A lone tryptophan sits among the phenylalanine, tyrosine, methionine and leucine side chains of this binding site, which is bordered by polar helix surfaces and loops. The target is a carboxymuconolactone decarboxylase family protein from Nonomuraea, possibly a single domain of it.

Target sequence: MTSQSARLPLFHIARESYAAMGRLAQTVTQSALRSGIAAEVVHLVKIRVSQVNGCAFCIDMHVIDAQAAGVTAQRTYLLDAWRHSPRFFSEPEQAALGLAEAITLLGADAVDDDVYQRARKHFSEEQAAHLIFVATVMNAWNRLAISARLAPGAHQGRS

Starting design, a 65-residue minibinder: SSEDLLDKLSNGQRFYYFQIENHFEDYMEAVARGGDPAEVREALRRFMRAMRSNPEAARAFLAAQ

Co-folded model of the target and the binder:
Amino acid sequence: MTSQSARLPLFHIARESYAAMGRLAQTVTQSALRSGIAAEVVHLVKIRVSQVNGCAFCIDMHVIDAQAAGVTAQRTYLLDAWRHSPRFFSEPEQAALGLAEAITLLGADAVDDDVYQRARKHFSEEQAAHLIFVATVMNAWNRLAISARLAPGAHQGRS
Amino acid sequence: SSEDLLDKLSNGQRFYYFQIENHFEDYMEAVARGGDPAEVREALRRFMRAMRSNPEAARAFLAAQ
């Protein structure tokens, strides 16, 4: 083992749970895409959730994948401030980002009804359900990666 | 090599190593079940995608086979 193994090799020790989590993540992403959610929306949601949770490993992975899929670098730089960058994010993207942030933070208002209804304005019942799962599963990945102290820099995206 | 390539991987690279291993086992299980051809093809696709995610992890995986 390298000297960088400061924490449990979580994904080896809990291999079956990790494998099940991976299959769930794949199902969730594919279901969202099949329901007609744009791939860029899914990418932006995954990055934004990872930014809110401070998961460098996941930010690295999803920014690379988003840019390989055509999201401009400028949009990924502005994503942290999307509320103040309306020219760079479509109305459906803003609605999805707001929903994803609400799911991630779960403050006293939980997922506020105004946020939920904004999402339903742009997404069907089916699409909104899939977005909720995308954001929820991304939160789970963030927690696993942070708990394991996974460092960014290992991801080799695809064009 | 007498030096284990897995031991040289960072913790983040090991994330991909075990992802590759898990997808390989899923693929082998799908084949062994004699499953639906579409299921087998999808399992193979996931394994091959995982192999492309990190070359160092992929090399370590192949060396361990």

All structures and binding effects here come from computer prediction, not from laboratory measurement.

The binder meets the target mainly through its second helix. Its Phe15 lies among target Phe11, Tyr18, Phe57, Met61, Trp141 and Leu150, flanked by binder Tyr16 and Phe18. Each variant changes the best design so far and is compared with it.

## Variant 1: positions 19 and 53

Changing glutamine 19 to lysine and serine 53 to glutamine gives a predicted improvement in binding, and both are kept. Position 19 only grazes target Tyr18 either way. On the third helix, Gln53 retains the backbone hydrogen bond to target Gln156 and also rests against target His155. That added contact may explain the gain, though neither substitution is tested alone.

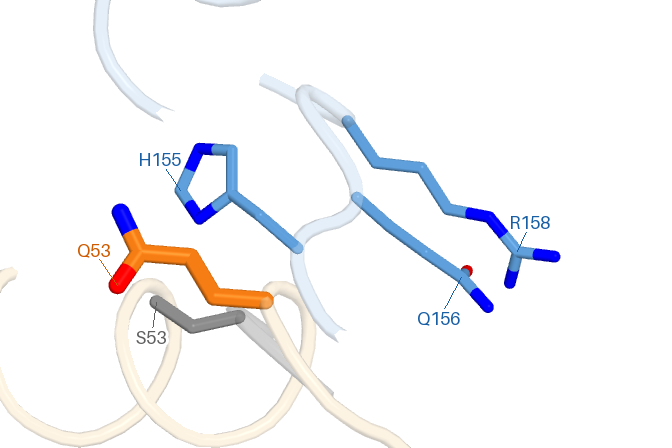
Serine 53 to glutamine near target His155 and Gln156, with the old side chain gray, the new one orange and target residues blue. Here and below, any dashes link polar atoms that lie close in one sampled model; the text follows the consensus of the predictions, so the two can differ.

## Variant 2: positions 2 and 46

With serine 2 to glutamate and arginine 46 to tyrosine, predicted affinity exceeds that of the best design so far, so both carry forward. On the first helix, Glu2 forms a salt bridge with target Arg15 where serine had no lasting contact. Tyr46 still leans on target Gln26 but shifts its hydrogen bond from there to Gln30. Binder Leu6 and Asn11 also gain contacts, so the benefit may be shared.

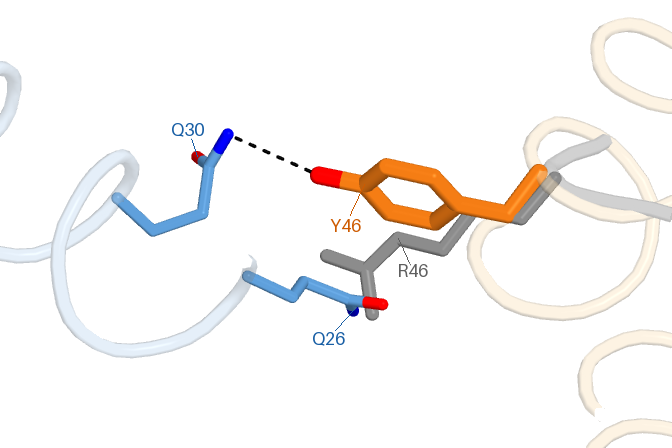
Arginine 46 to tyrosine, with target Gln26 and Gln30.

## Variant 3: positions 16 and 23

After tyrosine 16 to phenylalanine and histidine 23 to glutamine, modelled affinity sinks, and the pair is dropped. Phe16 keeps the ring contacts and adds target Met61, but has no hydroxyl to bond with target His155. Since Gln23 gains a hydrogen bond to target Gln26, the missing hydroxyl seems the likelier cause.

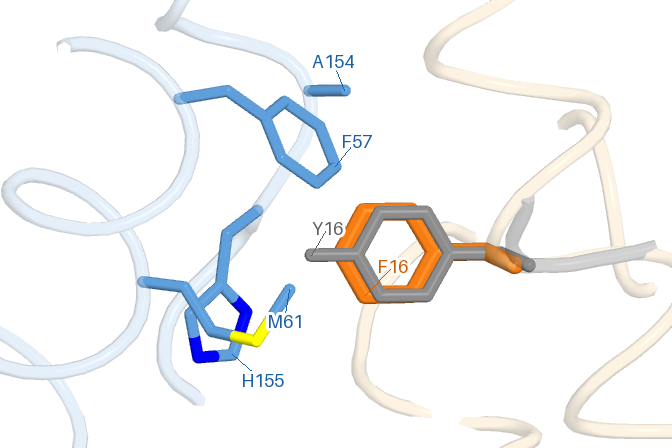
Tyrosine 16 to phenylalanine, with target Phe57, Met61, Ala154 and His155.

## Variant 4: position 15

Phenylalanine 15 to leucine is predicted to bind far less tightly and is set aside. Leucine still touches target Phe11, Tyr18 and Phe57, but no longer reaches Met61, Trp141 or Leu150. Being hydrophobic is apparently not enough: this pocket seems to need the breadth of a ring.

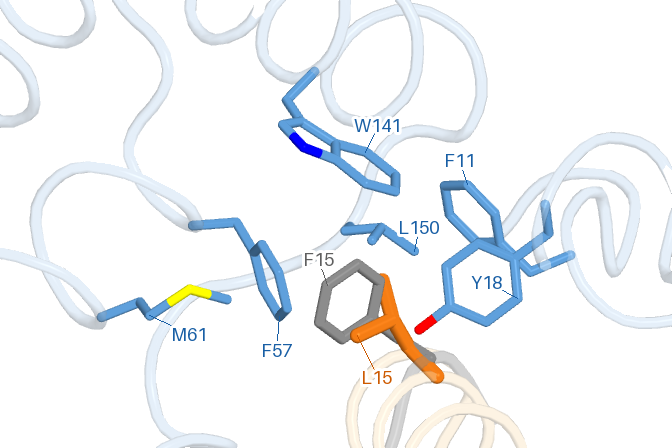
Phenylalanine 15 to leucine among target Phe11, Tyr18, Phe57, Met61, Trp141 and Leu150.

## Variant 5: position 12

The glycine 12 to asparagine variant is expected to bind about as well, and glycine stays. Glycine only brushes target Phe57 and Leu150, whereas asparagine lies against Leu150 and hydrogen bonds to the target's Ala151 backbone. Binder Tyr16 and Asn54 lose their contacts with target Ala154, perhaps cancelling the gain.

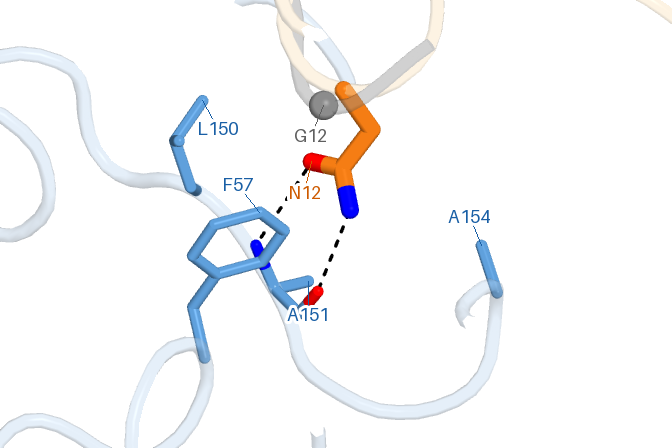
Glycine 12 to asparagine, with target Phe57, Leu150, Ala151 and Ala154.

## Variant 6: positions 15 and 18

Combining phenylalanine 15 to valine with phenylalanine 18 to arginine yields a badly compromised binder in the prediction, and neither is kept. No reliable bound arrangement emerges. Valine is probably too short for the pocket, while arginine replaces a ring lying on target Phe11, His12, Arg15 and Tyr18, and could repel that Arg15.

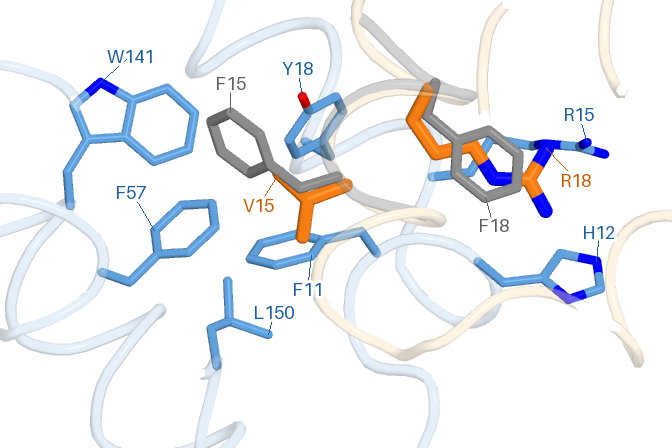
Phenylalanine 15 to valine and phenylalanine 18 to arginine, laid onto the earlier design's pose, near target Phe11, Arg15, Tyr18 and Trp141.

## Variant 7: positions 15 and 49

With phenylalanine 15 to methionine and arginine 49 to methionine, computed affinity trails far behind, and both are discarded. The binder cannot be placed with confidence. Binder Arg49 had only skimmed target Arg158, so suspicion falls mainly on the lost ring at position 15.

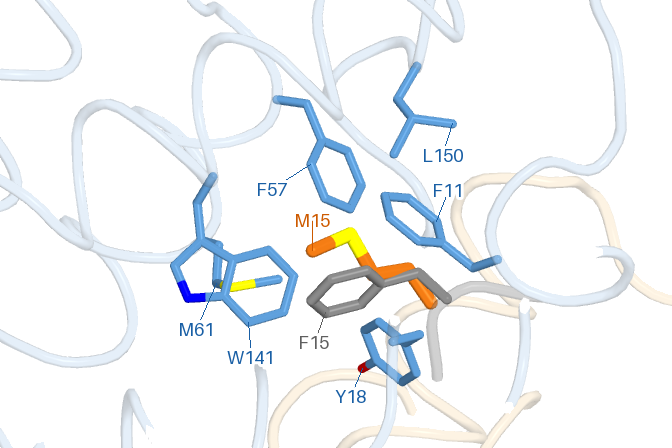
Phenylalanine 15 to methionine, with target Phe11, Tyr18, Phe57, Met61 and Trp141.

## Variant 8: positions 12 and 55

After glycine 12 to glutamate and proline 55 to methionine, predicted affinity falls steeply, and the design stays unchanged. The binder's position is too uncertain to read contacts. Glutamate may bring an unwelcome charge beside target Phe57 and Leu150, or the fourth helix may need its proline, which rested on target Gln156.

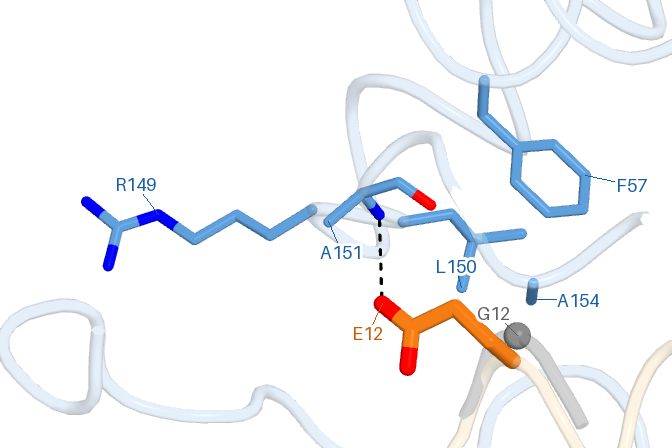
Glycine 12 to glutamate, with target Phe57, Arg149, Leu150 and Ala151.

## Variant 9: positions 12 and 49

The variant with glycine 12 to serine and arginine 49 to lysine is modelled as binding more tightly, and both are adopted. Ser12 touches target Phe57 and bonds to the target's Ala151 backbone. Unlike asparagine, it leaves the contacts with target Ala154 intact, perhaps because it is smaller. Lys49 makes no lasting contact, and binder Glu3 gains a hydrogen bond to target His12. Serine is the plausible contributor, though it is not isolated.

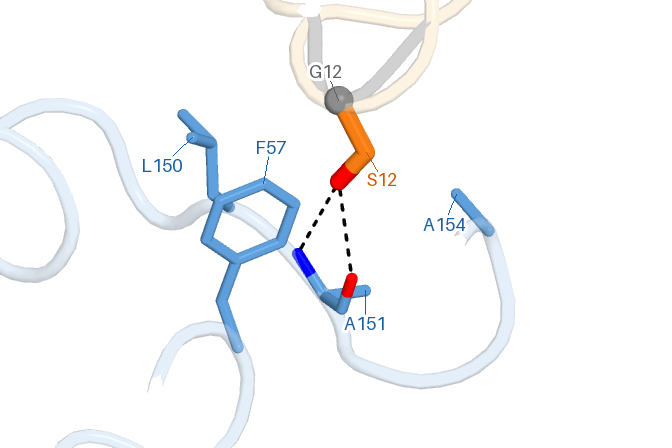
Glycine 12 to serine, with target Phe57, Leu150, Ala151 and Ala154.

## Variant 10: positions 22 and 53

Asparagine 22 to lysine with glutamine 53 to methionine is predicted to bind worse, and neither is retained. Lys22 extends from target Ala19 to Gly22 and Arg23 and bonds to Gln26, while Met53 reproduces glutamine's contacts. The contacts do not explain the decline, although lysine's positive charge beside target Arg23 could be costly.

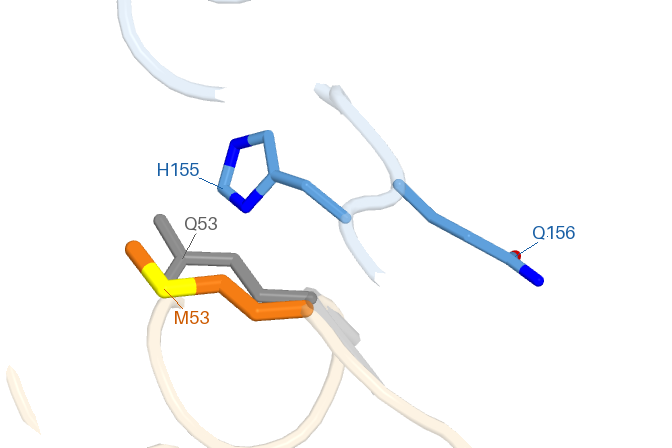
Glutamine 53 to methionine, with target His155 and Gln156.

## Variant 11: positions 16 and 19

Tyrosine 16 to proline with lysine 19 to arginine behaves in the prediction as a much weaker binder and is dropped. No dependable complex is found. Proline removes the ring that met target Phe57, Ala154 and His155, and tends to disrupt helices. That probably matters more than exchanging positive side chains at the edge of target Tyr18.

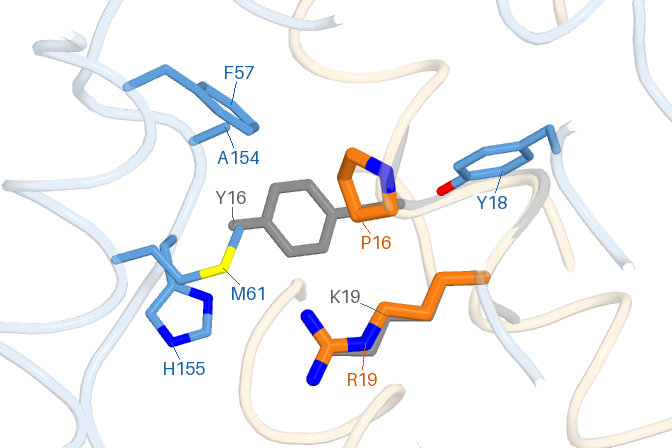
Tyrosine 16 to proline and lysine 19 to arginine, with target Tyr18, Phe57 and His155.

## Variant 12: positions 6 and 15

With leucine 6 to threonine and phenylalanine 15 to methionine, expected affinity lies far below that of the best design so far, which stands. Thr6 loses leucine's contact with target His12. Met15 reaches all of the pocket except target Met61, but a flexible chain presumably fills it less snugly than a ring. New salt bridges to target Arg15 and Arg23 do not appear to compensate.

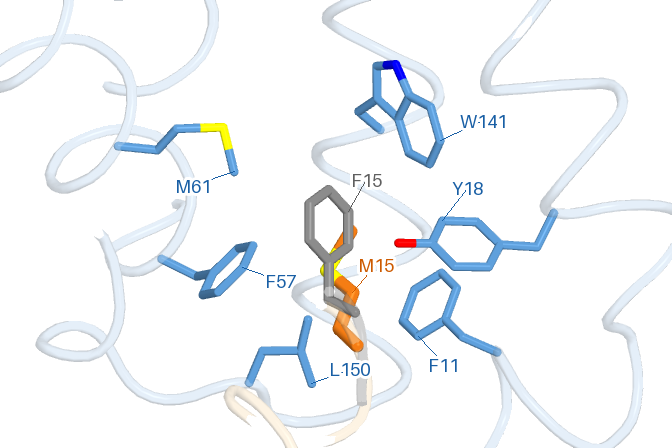
Phenylalanine 15 to methionine among target Phe11, Tyr18, Phe57, Met61, Trp141 and Leu150.

## Variant 13: position 26

After aspartate 26 to methionine, predicted affinity rises, and the substitution is kept. Aspartate had no stable partner, whereas methionine lies against target Arg23, plausibly along its nonpolar stem. Binder Asn22 also gains hydrogen bonds to target Arg23 and the Ala19 backbone. An arginine can offer a packing surface as well as a charge.

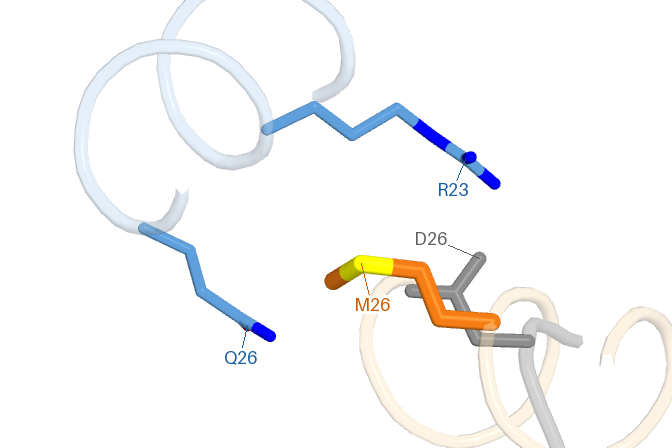
Aspartate 26 to methionine, with target Arg23 and Gln26.

## Variant 14: positions 22 and 26

The variant with asparagine 22 to aspartate and methionine 26 to tyrosine is computed to bind much less tightly and is discarded. Asp22 forms a salt bridge with target Arg23 but loses the bond to the target's Ala19 backbone. Tyr26 scarcely reaches that arginine, and binder Glu29 loses its own salt bridge to it. One new charge pair seemingly cannot repay these losses.

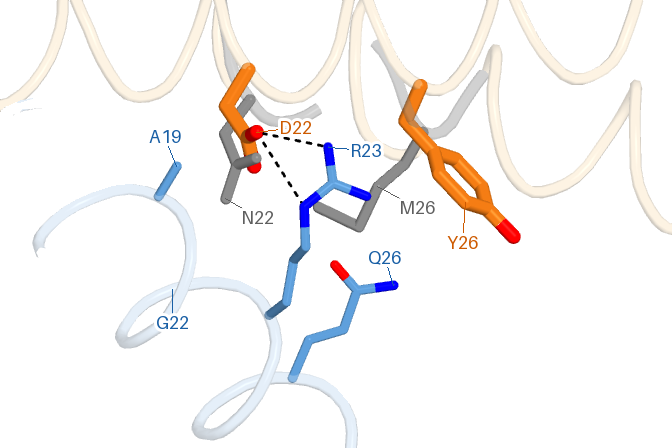
Asparagine 22 to aspartate and methionine 26 to tyrosine, with target Ala19, Gly22 and Arg23.

## Variant 15: positions 22 and 53

Asparagine 22 to glutamate with glutamine 53 to tyrosine is predicted to bind far worse, and neither carries forward. Glu22 trades asparagine's hydrogen bonds for one to the target's Arg23 backbone and lies on target Ala19 and Gly22, where a charge may be poorly accommodated. Tyr53 keeps glutamine's contacts. The contacts alone do not account for so large a drop.

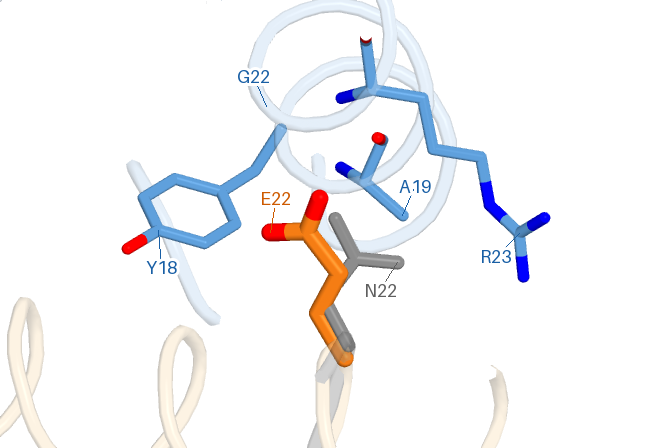
Asparagine 22 to glutamate, with target Tyr18, Ala19, Gly22 and Arg23.

## Variant 16: positions 22 and 23

Asparagine 22 to leucine with histidine 23 to glutamine behaves as an improved binder in the prediction, and both are kept. Leu22 gives up hydrogen bonds but covers target Ala19, Gly22 and Arg23. Alanine and glycine leave a shallow patch on a helix that should suit a nonpolar side chain. Gln23 bonds to target Gln26, as histidine does by this stage, so leucine is the likelier source of the gain.

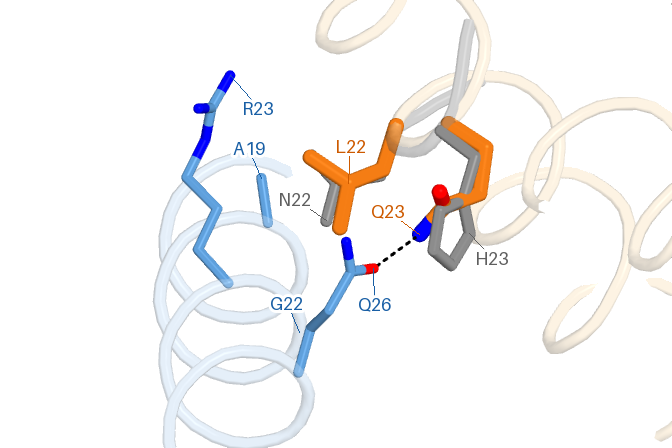
Asparagine 22 to leucine and histidine 23 to glutamine, with target Ala19, Gly22, Arg23 and Gln26.

## Variant 17: positions 6 and 53

With leucine 6 to proline and glutamine 53 to phenylalanine, modelled affinity trails that of the best design so far, and both are dropped. Pro6 loses the contact with target His12 and may distort the first helix. Phe53 matches glutamine's contacts with target His155 and Gln156, so position 6 offers the more visible explanation.

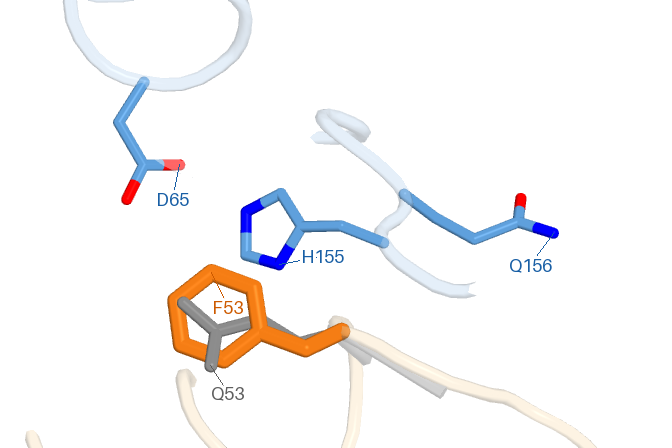
Glutamine 53 to phenylalanine, with target Asp65, His155 and Gln156.

## What the target wants

The best design overall is variant 16, which combines the substitutions of variants 1, 2, 9, 13 and 16. It is predicted to bind far better than the starting design, with a confidently modelled interface.

Final sequence: SEEDLLDKLSNSQRFYYFKIELQFEMYMEAVARGGDPAEVREALRYFMKAMRQNPEAARAFLAAQ

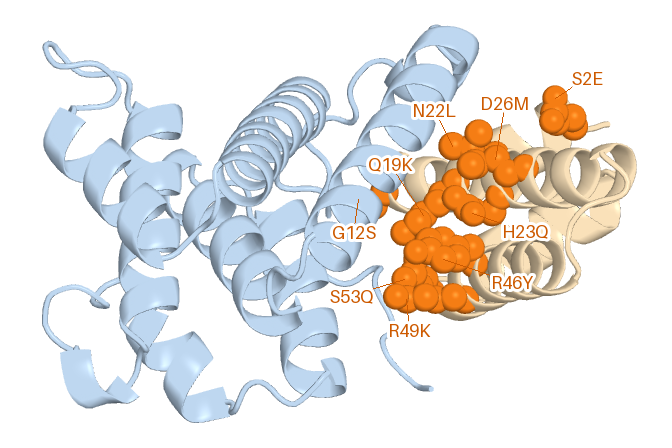
The final complex, with the target pale blue, the binder pale orange and side chains that differ from the start as orange spheres.

The predictions favor an aromatic core on the binder's second helix. Phe15 fills the pocket containing target Trp141, Tyr16 offers a ring and a hydroxyl to target His155, and Phe18 lies across target Phe11 and Tyr18. Beside them, a small polar serine at position 12 reaches the target's backbone.

Further along, they favor nonpolar leucine at binder position 22 and methionine at 26, covering the target helix from Ala19 to Gln26. At the rim, the favored design pairs its Glu2 with target Arg15, Leu6 with target His12, Tyr46 with target Gln30, and Gln53 with target His155.

The predictions argue most clearly against replacing binder Phe15 with an aliphatic side chain. With less certainty, because these substitutions came in pairs, they also disfavor losing Tyr16 or Leu6, putting proline within a helix, placing charges at positions 12, 18 or 22, and using tyrosine at 26 or methionine or a ring at 53.